Worked example: designing a minibinder against a DUF4817 domain-containing protein

The target is a DUF4817 domain-containing protein from the spider Araneus ventricosus, and the binder is a minibinder of 87 residues.

Target sequence: MEGCHSLRGLSFNGNMPENWRRFKHLFAICLMASGNKMKSSEVKVAILMNAAGEEAAEVFNTFNISAEERKVFDKVIHQFEKFTTPKKIVAVEFEFGFAAQEP
Starting binder sequence: MKIILILEGDRLTVIIRKDGKEEKYVFTGEMEELVVNLVKALRKNGLTREQILEMIRMMKEIIKNNGGHMMKLFQLYLVLRKYMEAQ

Here is the predicted structure of the unmutated complex.
């Protein structure tokens, strides 16, 4: 845990695919160095989420996977890889009803 | 009133439709710059602070319901949320 403790969290600034690749690589090294590579999937997910930080936890909560799948390390890794995969265009729509507008 | 946000690379297009009229804004730059300009455009078109906060809540729900692939929207959401908290 000492190595994981000093690991920088997943940055959401700038190039997310590169940020994820770097974080994933360093996290894998951290698991090996701390003797946690052979721990259960559920324990490894907990270690991952602690290391990744609060924004990553918010993203984790958006994954459309079951409670049981959330305990499977490889499933969680796959979801983060999906999340950080570039989409060319994102379009969203909001609708507001106004009873009165600010003059 | 209908607001459409289109994120493509470093570009944010804001389309605001009201009573058959349409305003369109195109901004480029870093996410912080995009957020400042977004809020200015929304305020110019009559959105209150509370309505912008509601839009932030809707953004969170959109991200939650789409299960990933919403990276750019999430980045915008984080910066917009922080910006509005500082107001």
């Amino acid at each position: 845990m000492e190595g994981c403790h000093s690991l920088r969290g997943l940055s959401f600034n700038g190039n997310m695919p590169e940020n994820w690749r770097r974080f994933k690589h360093l996290f894998a090294i951290c698991l090996m160095a701390s003797g946690n590579k052979m721990k259960s999937s559920e324990v490894k997910v907990a270690i991952l989420m602690n290391a990744a930080g609060e924004e990553a936890a918010e993203v984790f909560n958006t994954f459309n996977i079951s409670a049981e799948e959330r305990k499977v390390f490889d499933k969680v890794i796959h979801q983060f890889e999906k999340f950080t995969t570039p989409k060319k265009i994102v379009a969203v729509e909001f609708e507001f009803g106004f009873a009165a507008q600010e003059p | 009133m209908k607001i459409i946000l289109i994120l493509e690379g470093d570009r944010l297009t804001v389309i605001i439709r009201k009573d058959g009229k349409e305003e369109k804004y195109v901004f480029t730059g870093e996410m912080e710059e995009l957020v400042v300009n977004l809020v200015k455009a929304l305020r110019k078109n009559g959105l209150t602070r509370e309505q912008i906060l509601e839009m932030i809540r809707m953004m969170k729900e959109i991200i939650k319901n789409n299960g990933g692939h919403m990276m750019k929207l999430f980045q915008l959401y984080l910066v917009l949320r922080k910006y509005m908290e500082a107001q």

The structures and binding effects described here were all computed, not measured.

The first candidate carried Phe74Leu/Leu78Ile, two swaps in the binder's third helix. Phe74 had rested against target residues Phe12, Glu58, Val59 and Phe83, and Leu78 against target Phe12 and Glu55. Predicted affinity for the target after the double swap was reduced, so the starting design remained the current lead. The model could not place the altered interface with confidence, so no new contacts can be described. Losing the aromatic ring of Phe74 may have contributed, but the pair does not separate the two effects.

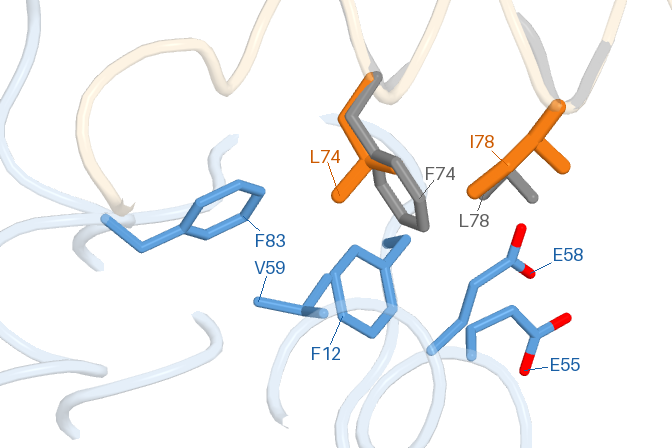
Phe74Leu/Leu78Ile laid onto the earlier design's pose, with old side chains in gray, new ones in orange and target residues Phe12, Glu55, Glu58, Val59 and Phe83 in blue. The close-ups each come from a single predicted structure, whose polar contacts are dashed; the text counts only contacts that most of the models share.

The next candidate was Gln75Gly, also in helix 3. The Gln75 side chain had hydrogen-bonded to the backbone of target Phe12 and Gly14 and lain against target Met16. The effect of the swap on binding, judged against the current lead, was predicted to be a large reduction, and the lead stood. Again the model gave no trustworthy placement. Glycine has no side chain with which to replace those contacts, which probably explains much of the loss.

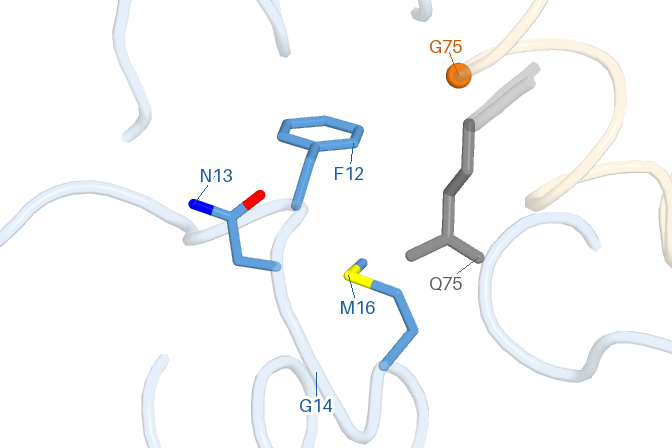
Gln75Gly near target residues Phe12, Asn13, Gly14 and Met16.

Leu78Val then changed helix 3 at the residue that touched target Phe12 and Glu55. The predicted change in binding was a decrease, and the lead was kept. The new contacts could not be placed reliably. Valine is smaller than leucine, so it may have filled the space beside Phe12 less well.

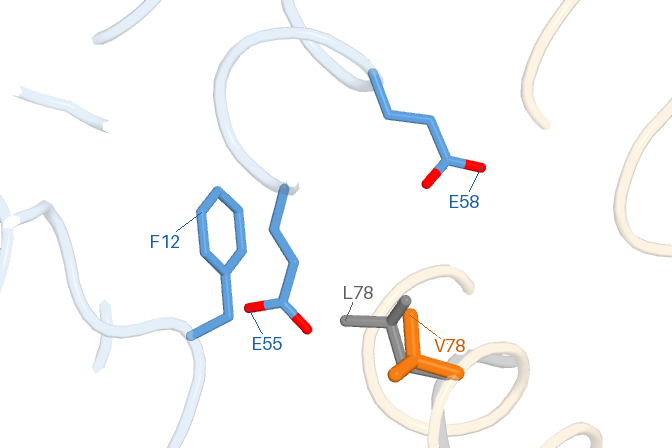
Leu78Val near target residues Phe12, Glu55 and Glu58.

Ile3Val came next, in the binder's first strand. Ile3 had paired backbone to backbone with target Phe94, and its side chain had sat on target Phe96. Predicted affinity for the target was essentially unchanged, and the swap was not carried forward. Val3 kept both contacts. Elsewhere, binder Lys2 gained contact with target Glu95 while binder Glu54 lost Phe96. Valine is nonpolar like isoleucine, which probably suited this greasy spot nearly as well.

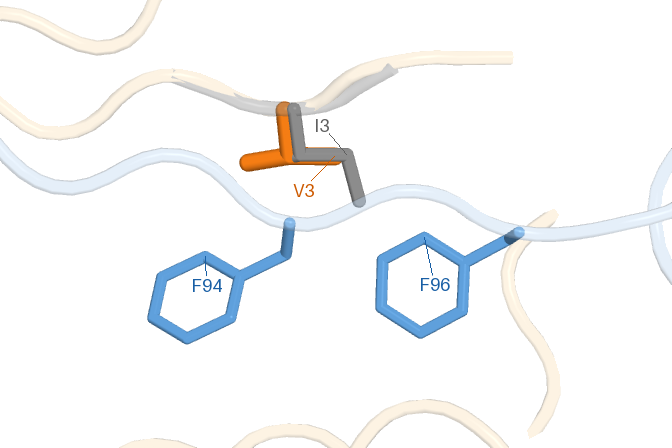
Ile3Val near target residues Phe94 and Phe96.

Met55Ala altered the second helix, where Met55 had touched target Phe94 and Phe96. The effect on binding, judged against the current lead, was predicted to be neutral, and the lead stayed as it was. Ala55 still met Phe96 but no longer reached Phe94. Neighboring nonpolar side chains on the same two phenylalanines may have made up for the smaller residue.

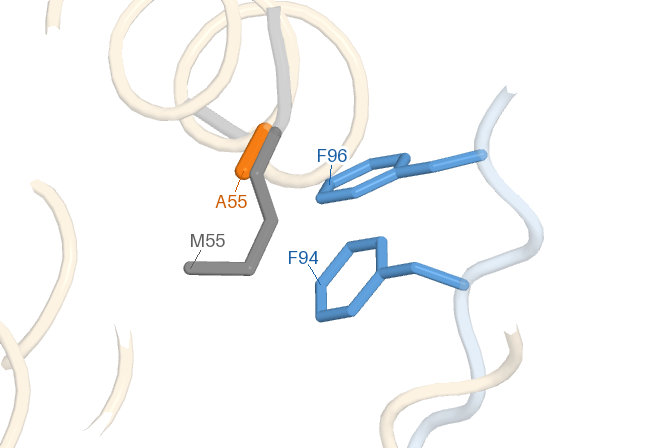
Met55Ala near target residues Phe94 and Phe96.

Leu7Phe placed an aromatic residue in strand 1, where Leu7 had paired through its backbone with target Val90. The predicted change in binding was an increase, and the candidate became the current lead. Phe7 kept the backbone pairing and added side-chain contact with Val90, while binder Met70 newly touched target Val92. The larger nonpolar surface of phenylalanine is a likely reason.

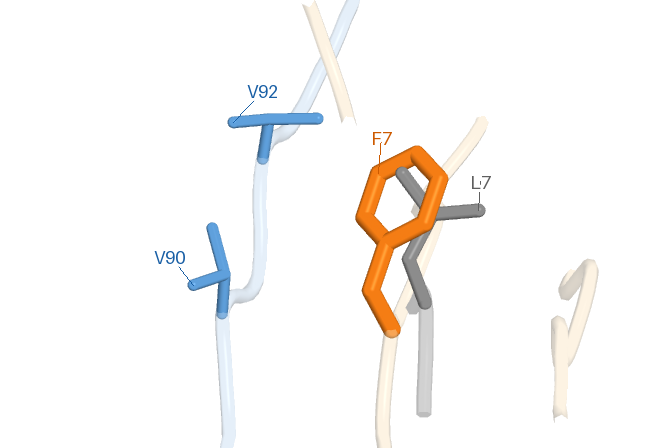
Leu7Phe near target residues Val90 and Val92.

Met55Leu/Lys60Leu followed, both in helix 2. Met55 touched target Phe94 and Phe96, and Lys60 had no steady partner on the target. Predicted affinity for the target improved, and both swaps were carried forward. Leu55 held the same two phenylalanines, while Leu60 only grazed target Glu58 and Thr62. Binder Gln51 gained contact with target Phe98, and binder Lys64 with Thr62. Added nonpolar character may have helped, but the two swaps were not tested apart.

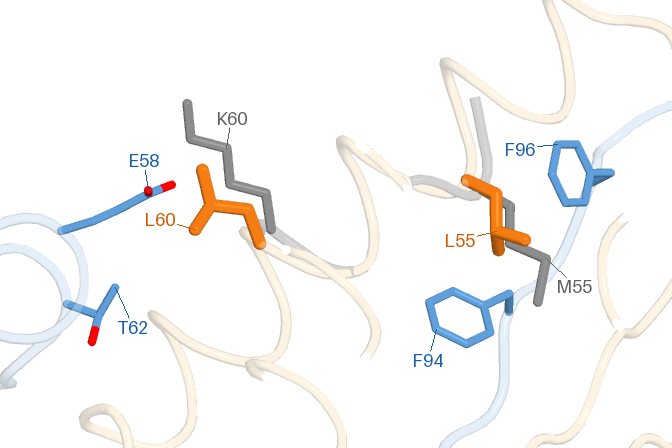
Met55Leu/Lys60Leu near target residues Glu58, Thr62, Phe94 and Phe96.

Ile52Leu changed a helix 2 residue with no steady target contact. Its effect on binding, judged against the current lead, was predicted to be neutral, and it was set aside. Leu52 did not touch the target either, though binder Gln51 now met target Phe96. Exchanging one nonpolar residue for another of equal size, away from the target, would be expected to matter little.

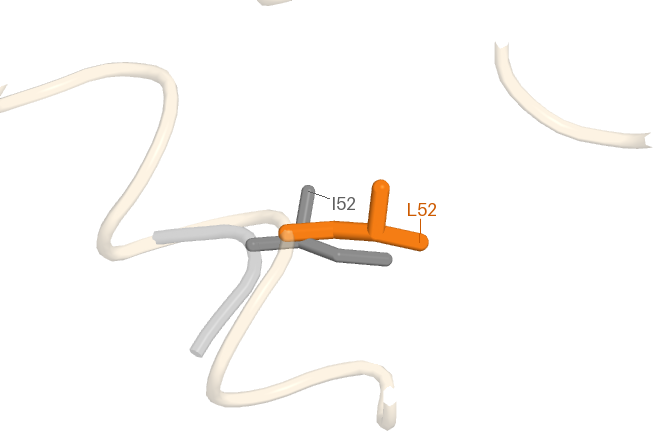
Ile52Leu, with no target residue close enough to be drawn.

Met1Leu/Leu73Val joined a swap at the start of strand 1 to one in helix 3. Met1 had paired through its backbone with target Phe96, and Leu73 had touched target Val92. The predicted change in binding was a large decrease, and the lead was retained. Leu1 kept its pairing and gained contact with Phe96 and Ala100, and Val73 still met Val92, though binder Leu5 lost that residue. These contacts do not explain so large a drop, nor show which swap was responsible.

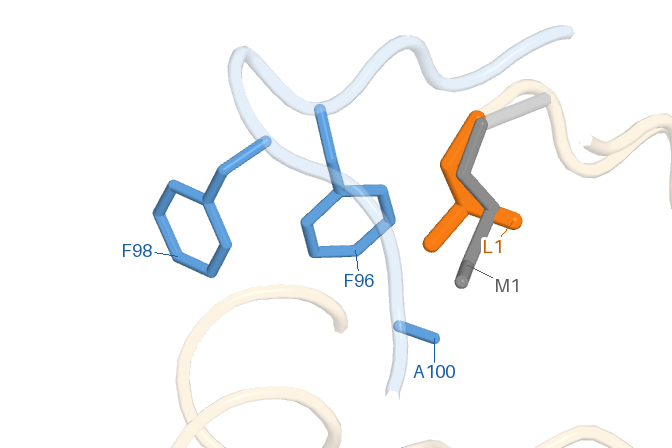
Met1Leu near target residues Phe96, Phe98 and Ala100.

Tyr77Ser changed a helix 3 residue that had hydrogen-bonded to target Glu58 and rested against it. Predicted affinity for the target was greatly reduced, so the swap was dropped. Ser77 had no steady target contact. Serine is much smaller than tyrosine and was probably too short to reach Glu58.

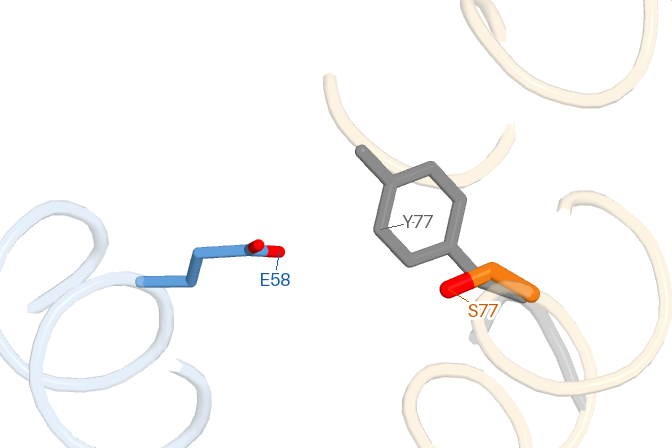
Tyr77Ser near target residue Glu58.

Gln75Thr/Leu78Lys returned to two helix 3 positions. Gln75 had hydrogen-bonded to the backbone of target Phe12 and Gly14 and touched Met16, and Leu78 had covered Phe12 and Glu55. The effect on binding, judged against the current lead, was predicted to be a large reduction, and the lead stood. Thr75 made no steady contact. Lys78 formed a salt bridge with target Glu55, and binder His69 gained hydrogen bonds with target Lys82 and Thr85, but binder Tyr77 lost its bond to Glu58. The new charge pairing evidently did not offset the losses, whose separate shares are unknown.

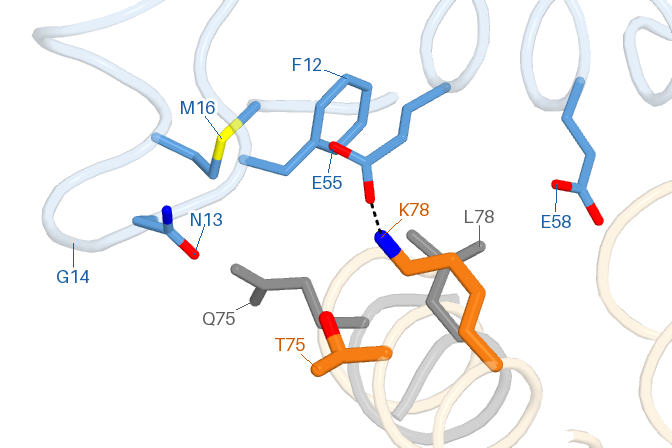
Gln75Thr/Leu78Lys near target residues Phe12, Asn13, Gly14, Met16, Glu55 and Glu58.

Gln75His put a ring where the glutamine had bonded to the backbone of target Phe12 and Gly14 and touched Met16. The predicted change in binding was a large decrease, and the lead was unchanged. His75 met only Phe12. Binder Tyr77 also lost its hydrogen bond to Glu58, and binder Leu78 its contact with Phe12. Histidine is polar too, but its different shape apparently could not restore the glutamine's bonds.

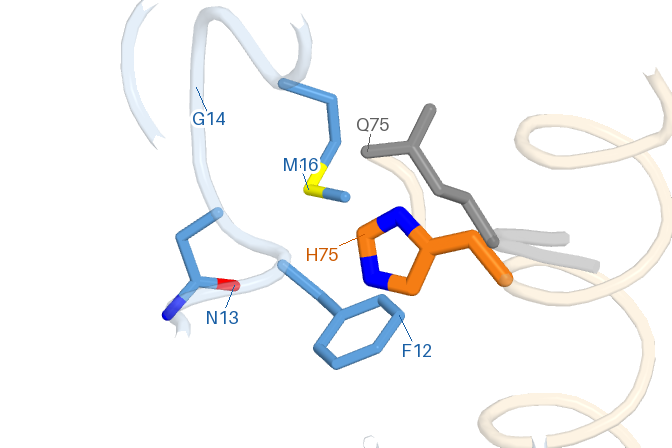
Gln75His near target residues Phe12, Asn13, Gly14 and Met16.

Ile3Val was tried again, now on the newer lead. Ile3 still paired with the backbone of target Phe94 and touched Phe96. Predicted affinity for the target was again about unchanged, and the swap was not adopted. Val3 kept both contacts, and binder Met1 and Leu47 gained contact with Phe96. The similar nonpolar character of the two residues remains the likely reason.

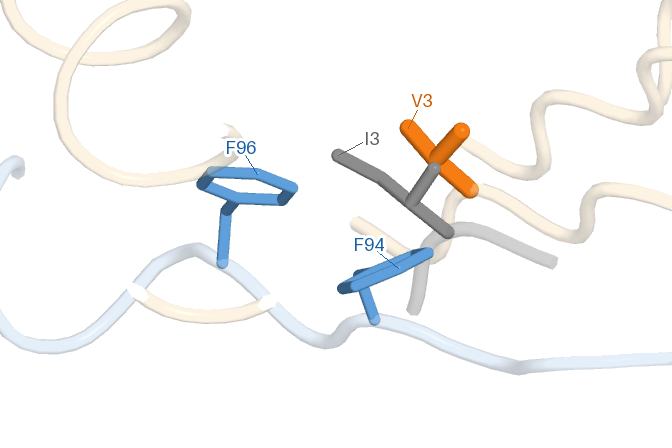
Ile3Val, on the newer lead, near target residues Phe94 and Phe96.

Asn45Pro/Lys64Arg combined a helix 1 residue without steady target contact and a helix 2 residue that touched target Thr62. The effect on binding, judged against the current lead, was predicted to be a reduction, and neither swap was kept. Pro45 still touched nothing on the target, and Arg64 still met Thr62. The contacts therefore do not account for the result; proline often disturbs helices, but that remains only a possibility here.

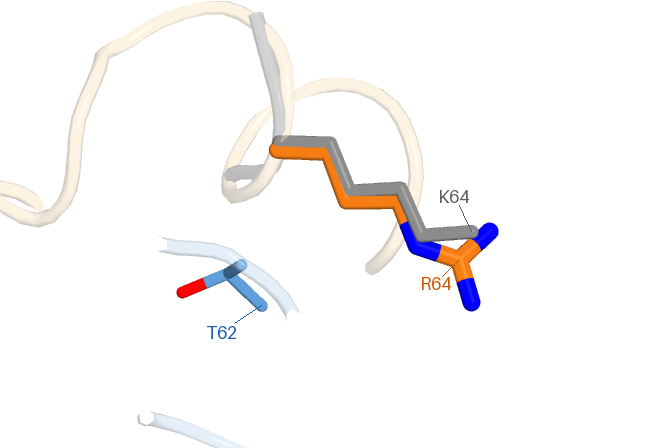
Lys64Arg near target residue Thr62.

Leu5Ile/His69Lys paired a strand 1 swap with one in the loop before helix 3. Leu5 had paired through its backbone with target Val92 and touched Val92 and Phe94, and His69 had rested on target Lys82. The predicted change in binding was a decrease, and the lead remained. Ile5 kept the pairing and Phe94 but lost side-chain contact with Val92. Binder Ile6 gained target Ala91, and binder Phe7 lost Val90. Lys69 sat close to Lys82, and repulsion between like charges may have contributed.

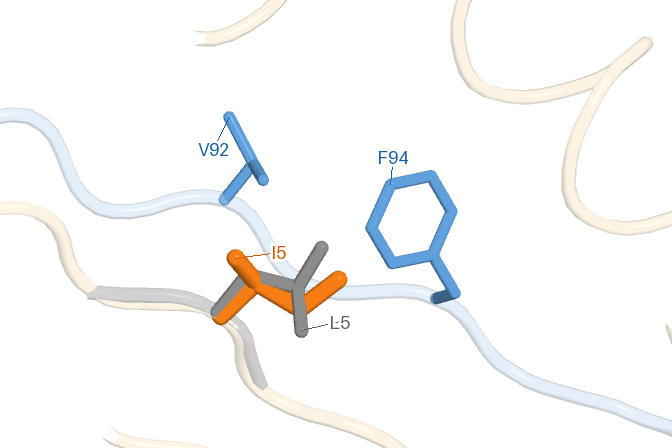
Leu5Ile near target residues Val92 and Phe94.

Met70Leu changed the same loop, where Met70 had touched target Val90. Predicted affinity for the target improved, and the candidate became the current lead. Leu70 made only light contact with target Phe83, Lys87, Val90 and Val92. Binder Ile6 gained target Ile89, His69 gained Phe63, and Gly68 paired backbone to backbone with Thr62, while Phe7 lost its side-chain contact with Val90. Leucine keeps the site nonpolar, but the gain may owe more to these neighboring changes.

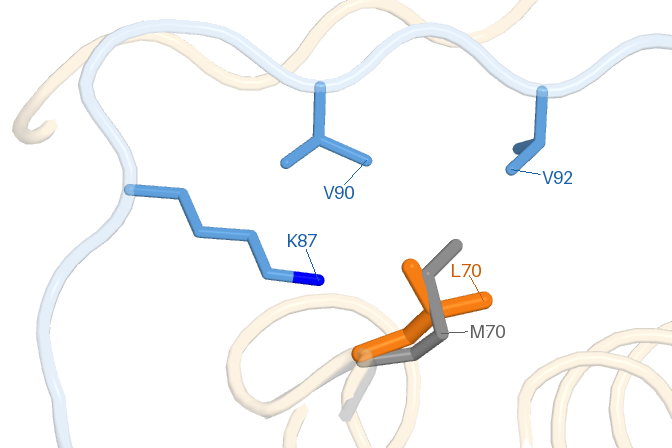
Met70Leu near target residues Lys87, Val90 and Val92.

Ile4Lys/Leu70Ser put polar residues in strand 1 and the loop. Ile4 had rested on target Glu93, and Leu70 had lightly touched Phe83, Lys87, Val90 and Val92. The effect on binding, judged against the current lead, was predicted to be a large reduction, and the lead was kept. Lys4 lightly touched Ala91, Val92 and Glu93, and Ser70 lost Val92. Binder Lys2 lost its salt bridge with Glu93, and Ile6 its contact with Ile89. Lys4 may have competed with Lys2 for the same acidic residue, though the swaps were not separated.

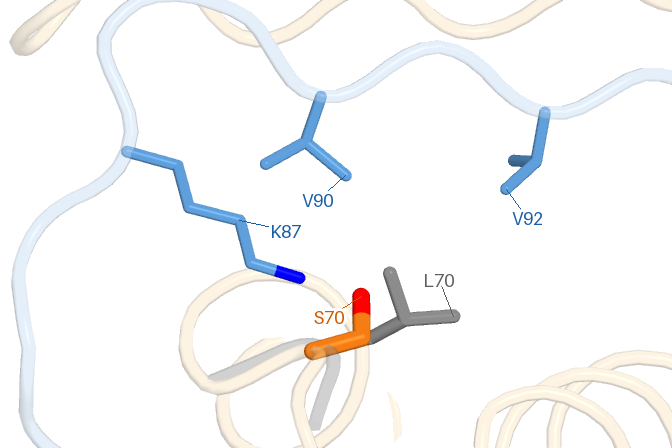
Leu70Ser near target residues Lys87, Val90 and Val92.

The best design overall was therefore the Met70Leu candidate, which also carried Leu7Phe and Met55Leu/Lys60Leu. Its binding was predicted to be far better than that of the starting design.

Final binder sequence: MKIILIFEGDRLTVIIRKDGKEEKYVFTGEMEELVVNLVKALRKNGLTREQILELIRMMLEIIKNNGGHLMKLFQLYLVLRKYMEAQ

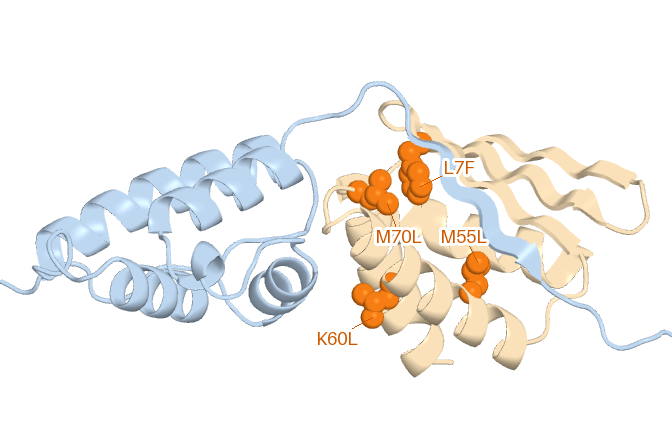
The whole final complex, with the target in pale blue, the binder in pale orange and the side chains that differ from the start as orange spheres.

Taken together, the predictions favor a binder that lines a strand up against target residues 90 to 96 and covers the nonpolar side chains there. Binder positions 1, 3, 5 and 7 supply the backbone pairing. Position 3 accepts isoleucine or valine, and phenylalanine was favored over leucine at position 7. Lys2 suits the acidic Glu93; a second lysine at position 4 is best avoided, though that evidence comes from a pair.

In helix 2, positions 55, 58, 59 and 62 place nonpolar side chains on Val92, Phe94 and Phe96. Position 55 seems forgiving, since alanine cost little and leucine was part of an improved pair.

Helix 3 looks far less tolerant. Position 75 wants glutamine, whose side chain bonds to the backbone of Phe12 and Gly14; glycine and histidine each fared much worse, as did threonine in a pair. Position 77 wants tyrosine to reach Glu58, and position 78 wants leucine against Phe12. Phe74 also appears worth keeping, though it was changed only alongside Leu78. In the loop, leucine was favored over methionine at position 70, while serine there and lysine at position 69 appeared only in weaker pairs. What to avoid, then, is shortening the helix 3 side chains that reach the target, trading nonpolar cover for charge, and placing positive charge beside Lys82.